# Shaping a nanobody to a GGDEF domain-containing protein

The surface we are looking at belongs to a GGDEF domain-containing protein from Sulfolobaceae. It runs from a helix bearing both acidic and hydrophobic side chains, through a short loop, to an exposed strand. Our binder, a 113-residue nanobody, covered it with CDR2, part of CDR3 and some framework residues. Every structure here was computed rather than measured, so take each effect on binding as a prediction.

The target: MDGIKAGLLKLKEITQDVKVFRFEDQYTLVGIAKVGCRDKSKIVDAVLDEVYKHGDEFNLTILLLTRDSFEKIKDSLGEDITERVLAGSEEVL

The starting nanobody: QVQLQESGGGLVQPGGSLRLSCAASGTISGINPDGWYRQAPGKERELVASIYGTVLKYYAESVEGRFTISRDNVKNTLYLQMNSLKPEDTAMYYCRDRDTDSWGQGTQVTVSS

A model of the two together, with the target as the first chain:
């Protein structure tokens, strides 16, 4: 869970909006950004590096989507746990 | 200098499947491929999928749900399983090791009836 939160916060620094979804033991971290980002490689590398600092004991897939694409598939990603992940840290205090 | 070798490309019908492989050529050690890219004629090269270790993954929006990246850490070989192929997937596919910025020469995937 800490690695997922770290990835979520890192992606939030870079994209317009972020969500994290859970289906069974699979997590999907979504960054919602404008189409055509030439730096997708760098963004992905930065987020994965941040997540990996916290271990690899969870299955995580990262997606970078436009708003339109996100709306088309969001119901297939499972439960939106974004607020739960954010609230589960000391920084809420 | 090219240090990686892709294989598994070819001509396939829409809806078909292909599995790409990527490994270091020769005896060069320390190269660990971790990403697949593709380039269609007249377009910029785009990141298709990348993997960190064996479980932390990224997929491009256009291939999510159809492509699966995986890695055999014993053989140090990177794979891309491509299912439900579409004509839009037609491109030269390249593997990369981001730590050394090493690229392969590419393998052509053509999806056409």
């Amino acid at each position: 869970m800490d690695g997922i939160k770290a990835g979520l916060l890192k992606l939030k620094e870079i994209t317009q909006d972020v969500k994290v979804f859970r289906f069974e033991d699979q997590y999907t971290l979504v960054g919602i950004a404008k189409v055509g980002c030439r730096d997708k490689s760098k963004i992905v590398d930065a987020v994965l590096d941040e997540v990996y600092k916290h271990g690899d004991e969870f299955n995580l897939t990262i997606l970078l989507l436009t708003r339109d694409s996100f709306e088309k598939i969001k119901d297939s990603l499972g439960e939106d746990i974004t607020e739960r992940v954010l609230a589960g840290s000391e920084e809420v205090l | 200098q090219v240090q990686l070798q892709e294989s598994g490309g070819g001509l396939v019908q829409p809806g078909g499947s292909l599995r790409l492989s990527c490994a270091a050529s020769g005896t060069i050690s320390g190269i660990n491929p971790d990403g697949w890219y593709r380039q269609a004629p007249g377009k910029e090269r785009e990141l298709v999928a990348s993997i960190y270790g064996t479980v932390l993954k990224y997929y491009a929006e256009s291939v999510e749900g159809r492509f699966t990246i995986s890695r055999d850490n014993v053989k140090n070989t990177l794979y891309l399983q491509m299912n439900s192929l579409k004509p839009e997937d037609t491109a030269m596919y390249y593997c990369r090791d981001r730590d050394t910025d090493s690229w392969g020469q590419g393998t052509q995937v053509t999806v056409s009836s």

Numbering runs sequentially along each chain, without an antibody scheme. Mutations always refer to the binder, and each candidate was built from, and compared with, the best design so far.

## 1. R98->K

We began in CDR3, where R98->K gave a better predicted binder and was carried forward. Arginine had formed salt bridges with target D45 and D49 on the helix. Lysine kept the bridge to D49 and still lay against D45. Meanwhile, binder V55 gained a backbone hydrogen bond to target L60, so the benefit may have come from how CDR2 settled.

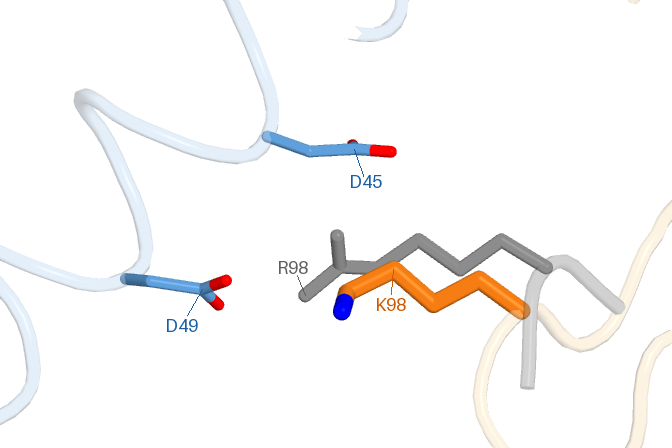
R98->K beside target D45 and D49, with the old side chain gray, the new one orange and target residues blue. Each close-up shows one of several predicted models, with close polar atoms joined by dashes; only those that persist from model to model count as bonds in the text.

## 2. K57->R

In CDR2, K57->R was predicted to be tolerated, without improvement, so lysine stayed. Both residues hydrogen-bonded backbone to backbone with target L60 and I62, a pairing that needs no particular side-chain tip. Elsewhere, binder K98 lost its salt bridge to target D49.

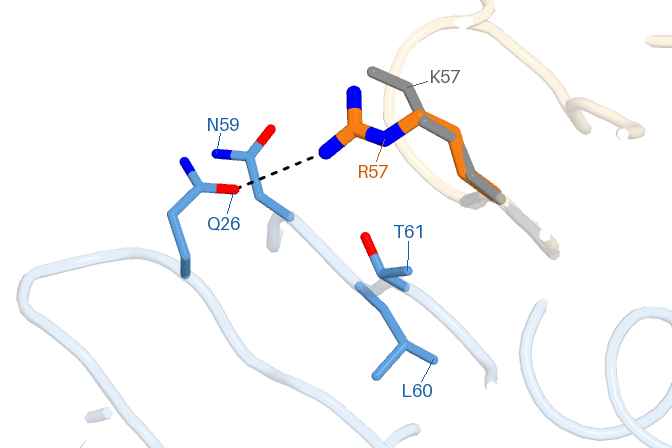
K57->R near target N59, L60 and T61.

## 3. L56->R

Next door, L56->R was far less likely to bind, by the model, and was dropped. Leucine had nestled among target V51, Y52, D56, F58 and L60, while the arginine candidate could not be placed reliably. Despite the aspartate, this pocket is mostly hydrophobic, and burying a charge there was probably costly.

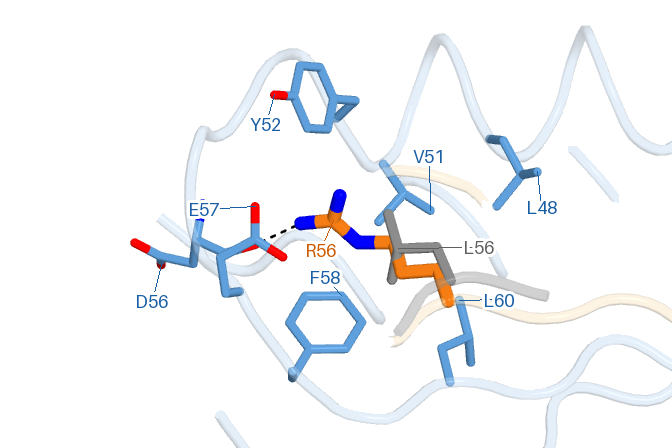
L56->R among target V51, Y52, D56, F58 and L60.

## 4. Y58->D

Y58->D, also in CDR2, was predicted to be severely damaging. The tyrosine had covered target V44, I62 and L64, where helix meets strand. With aspartate, no dependable complex emerged, presumably because a short, charged group cannot cover such a greasy patch. We kept tyrosine.

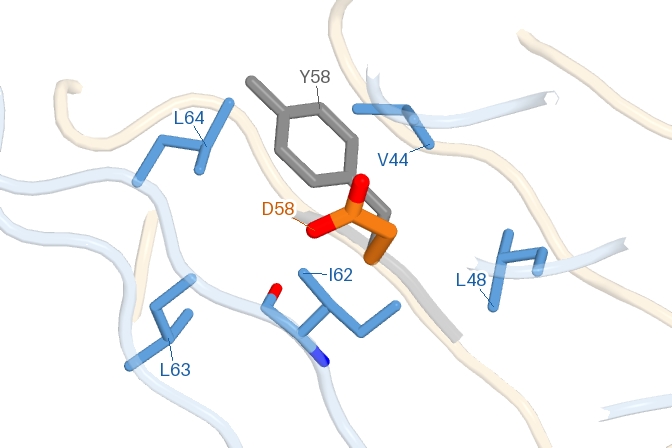
Y58->D, overlaid on the earlier pose, near target V44, I62 and L64.

## 5. Y52->F, G53->K and L56->I

Together, the CDR2 mutations Y52->F, G53->K and L56->I made a poorer predicted binder, and none was kept. Binder Y52 had rested on target L48, D49 and Y52, hydrogen-bonding to D49. Binder G53 had grazed target D56, and binder L56 had filled its pocket. The new pose was uncertain, and we cannot separate the lost hydroxyl, the added charge and the altered branching.

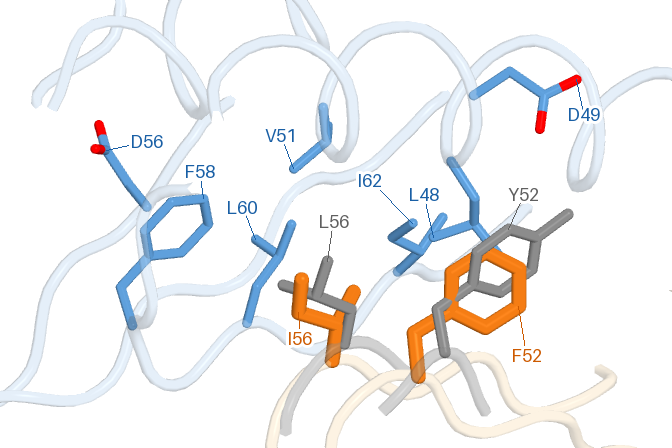
Y52->F and L56->I near target L48, D49, V51 and F58.

## 6. L56->F

L56->F was expected neither to help nor to hurt, so leucine remained. Phenylalanine touched the same target residues: V51, Y52, D56, F58 and L60. Apparently the pocket had room for a nonpolar ring but gained nothing from it.

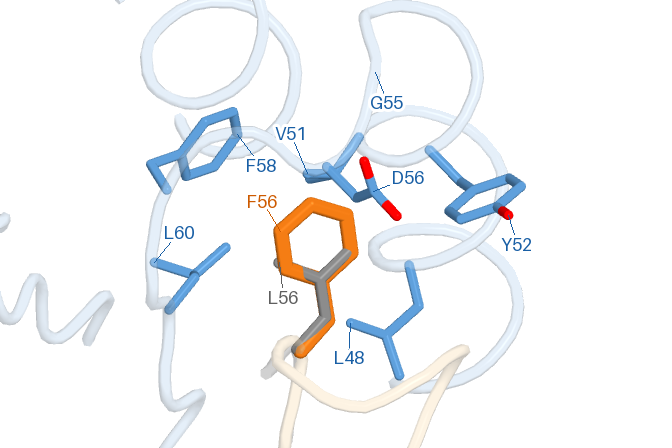
L56->F among target V51, Y52, D56, F58 and L60.

## 7. Y59->V

At the end of CDR2, Y59->V gave a much poorer predicted binder and was discarded. Tyrosine had lain over target T61 while its backbone bonded to target I62. Valine could in principle make that bond, yet its pose was unreliable, suggesting that the ring helped hold the strands together.

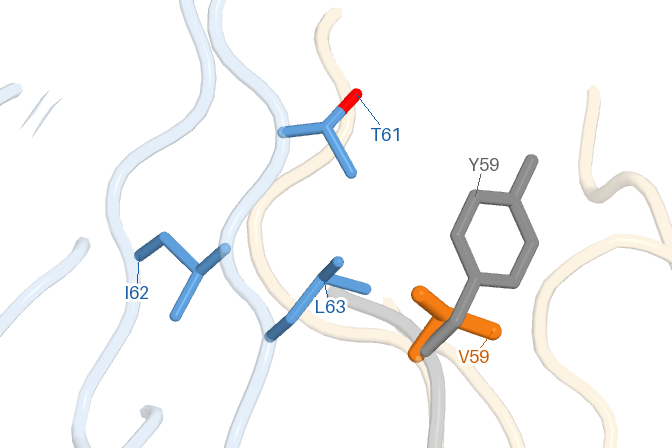
Y59->V, overlaid on the earlier pose, beside target T61, I62 and L63.

## 8. Y52->I

Y52->I was predicted to be strongly advantageous, and this candidate became the best design so far. Isoleucine kept the contacts with target L48, D49 and Y52 but gave up the hydrogen bond to D49. Binder L56 also lost touch with target L60. Those losses hardly explain a gain, though a nonaromatic side chain may simply have fitted the helix better.

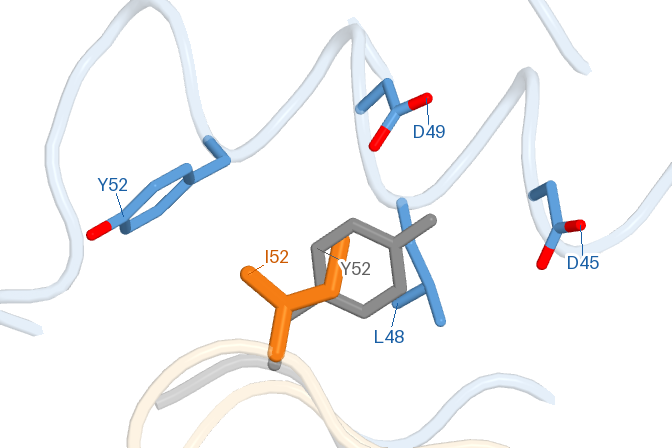
Y52->I against target L48, D49 and Y52.

## 9. Y58->W

With Y58->W, binding was far less likely, by the model, so tyrosine stayed. Its fit against target V44, I62 and L64 gave way to an uncertain pose. Tryptophan is hydrophobic but probably too bulky here. Taken with the aspartate result, this suggests that the patch selects for size as well as chemistry.

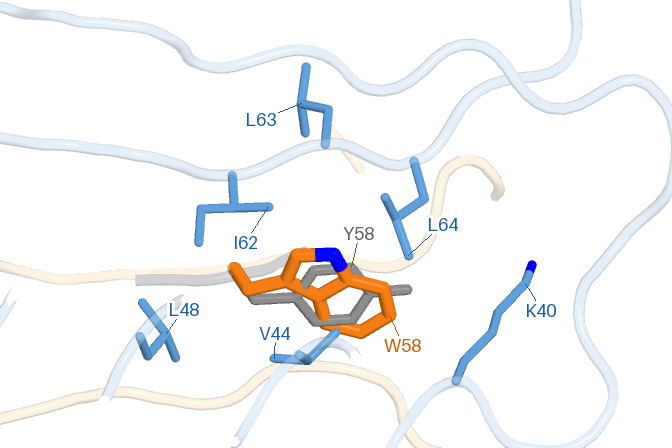
Y58->W, overlaid on the earlier pose, near target V44, I62 and L64.

## 10. L56->Y

L56->Y was expected to hurt badly and was set aside. Leucine had contacted target V51, Y52, D56 and F58, whereas tyrosine yielded no trustworthy arrangement. Recall that phenylalanine was tolerated, albeit before position 52 changed. The extra hydroxyl may have been too polar or too long for the pocket.

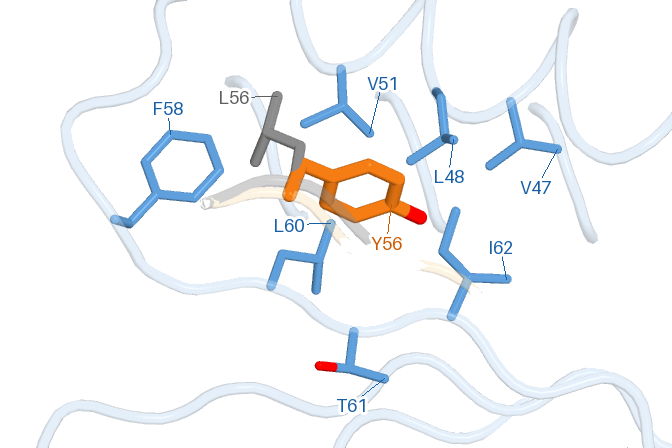
L56->Y, overlaid on the earlier pose, near target V51, F58 and L60.

## 11. I52->Y, V55->G and K98->R

Combining I52->Y, V55->G and K98->R produced a far poorer predicted binder, which we left behind. Binder I52 and K98 had met the target helix around D49. Binder V55 had touched target D56 and N59 and bonded to the backbone of L60. No reliable pose survived. The reversions undid earlier gains, and glycine may have loosened CDR2, but their shares are unknown.

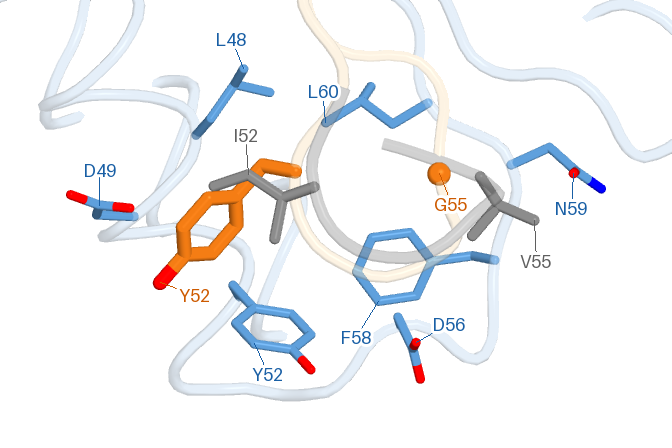
I52->Y and V55->G, overlaid on the earlier pose, near target D49, Y52, D56 and N59.

## 12. V55->A, L56->G and Y58->R

The set V55->A, L56->G and Y58->R was predicted to be highly damaging and was not kept. It trimmed the side chain beside target N59, removed the one facing target V51 and F58, and replaced the ring over target V44, I62 and L64 with a charge. The model could not position this candidate, plausibly because so much nonpolar contact disappeared at once.

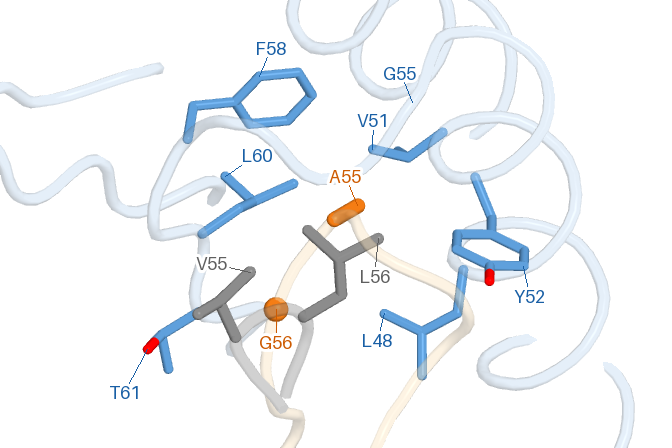
V55->A and L56->G, overlaid on the earlier pose, near target V51, F58 and L60.

## 13. K57->V

K57->V left the nanobody much less likely to bind, by the model, so lysine stayed. Lysine had paired with target L60 and I62 through its backbone, and valine usually suits strands, so the contacts do not explain why the pose became doubtful. Since arginine was tolerated, length or positive charge may matter.

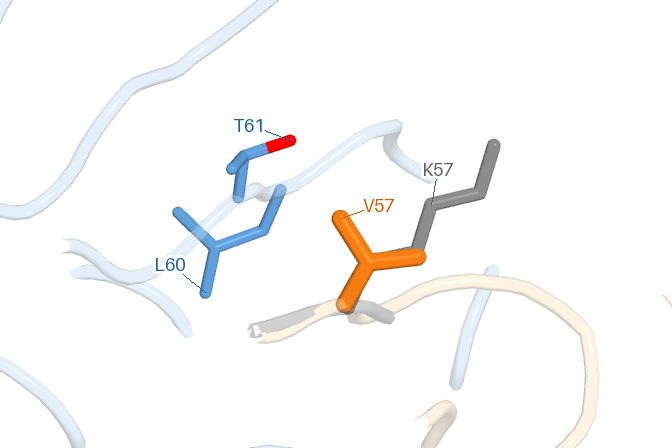
K57->V, overlaid on the earlier pose, beside target L60 and T61.

## 14. V55->T

In CDR2, V55->T was expected to help, and we carried it forward. Threonine kept valine's contact with target N59 and its backbone bond to L60. Where valine had only leaned on target D56, threonine hydrogen-bonded to the backbone of D56 and F58. A hydroxyl on a similarly shaped side chain seems to have satisfied this loop, although binder E61 lost a hydrogen bond to target T66.

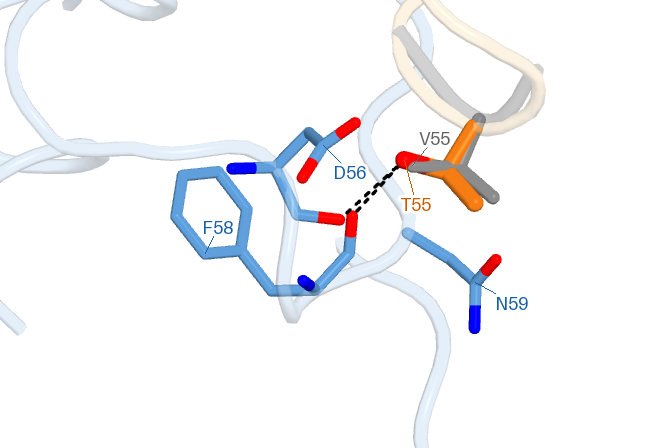
V55->T beside target D56, F58 and N59.

## 15. N32->G, I52->R and K57->R

N32->G, I52->R and K57->R jointly gave a better predicted binder, now the best design so far. Position 32, in CDR1, had no lasting target contact before or after, and position 57 kept its backbone pairing. Like isoleucine, binder R52 lay against target L48 and Y52, but it added salt bridges to D45 and D49. Binder E61 lost its packing against target S69. The new bridges are a plausible cause of the gain, though I52->R was never tested alone.

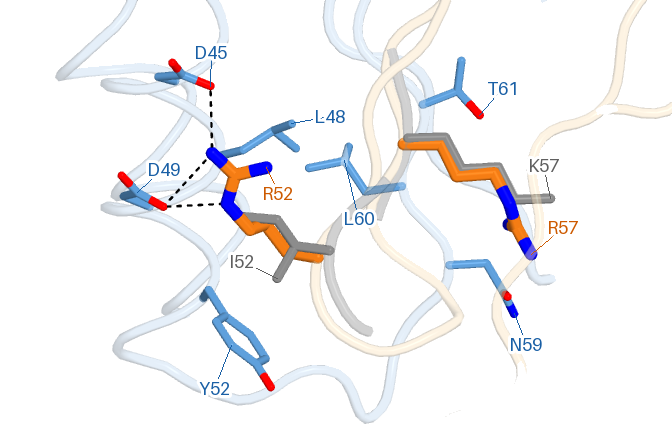
I52->R and K57->R near target D45, L48, D49, Y52 and L60.

## 16. S50->Y, L56->F and R57->Q

Within CDR2, S50->Y, L56->F and R57->Q were together expected to hurt greatly, and were dropped. Serine had only brushed target V44, D45 and L48, leucine had occupied its pocket, and arginine had paired with the target strand. This candidate had no convincing placement. Phenylalanine was tolerated earlier, so crowding at 50 or lost charge at 57 seems likelier, though neither was isolated.

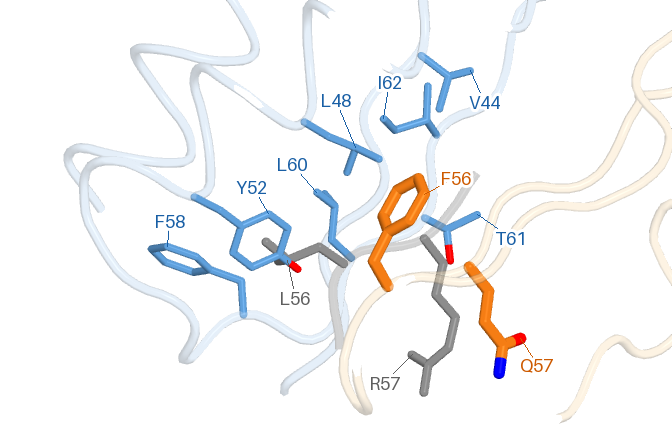
L56->F and R57->Q near target Y52, F58, L60 and I62.

## 17. R57->K

R57->K was predicted to be tolerated, with no real change, so arginine stayed. The backbone bonds to target L60 and I62 persisted. The basic residues again looked interchangeable, suggesting that K57->R had contributed little to candidate 15.

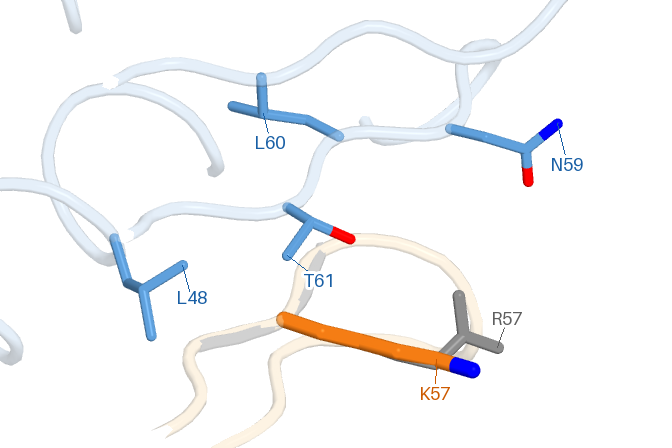
R57->K beside target N59, L60 and T61.

## What this target wants

The best design overall was candidate 15, carrying N32->G, Y52->R, V55->T, K57->R and R98->K. It was a far better predicted binder than the start, with a confidently modelled interface.

Its sequence: QVQLQESGGGLVQPGGSLRLSCAASGTISGIGPDGWYRQAPGKERELVASIRGTTLRYYAESVEGRFTISRDNVKNTLYLQMNSLKPEDTAMYYCRDKDTDSWGQGTQVTVSS

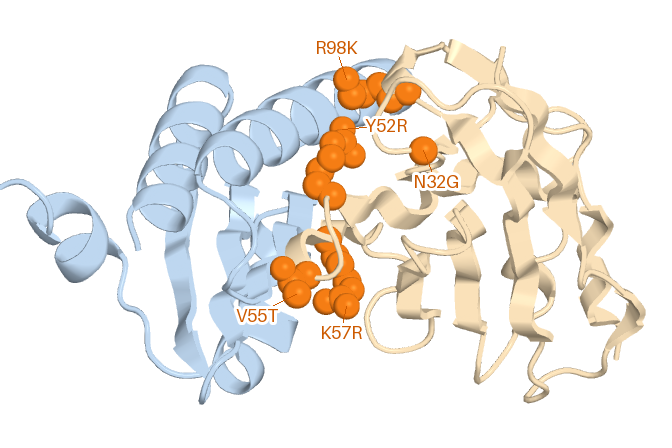
The final complex, with the target pale blue, the binder pale orange and side chains that differ from the start as orange spheres.

The predictions favor a CDR2 that pairs with the backbone of target L60 and I62 through binder positions 55, 57 and 59. Along that stretch, they favor threonine at 55 for the target loop, leucine or phenylalanine at 56 for the hydrophobic pocket, lysine or arginine at 57, and tyrosine at 58 and 59.

On the helix, they favor a nonaromatic side chain at binder 52, either isoleucine or, in combination, arginine. Binder R52, R96 and K98 together offered positive charge to target D45 and D49, while framework Y37, L47, E61 and E64 supported the edges.

The predictions argue against arginine or tyrosine at binder 56, aspartate or tryptophan at 58, and valine at 57 or 59. They favor putting charge toward the acidic helix and keeping it out of the hydrophobic patches, where side chains need a close fit.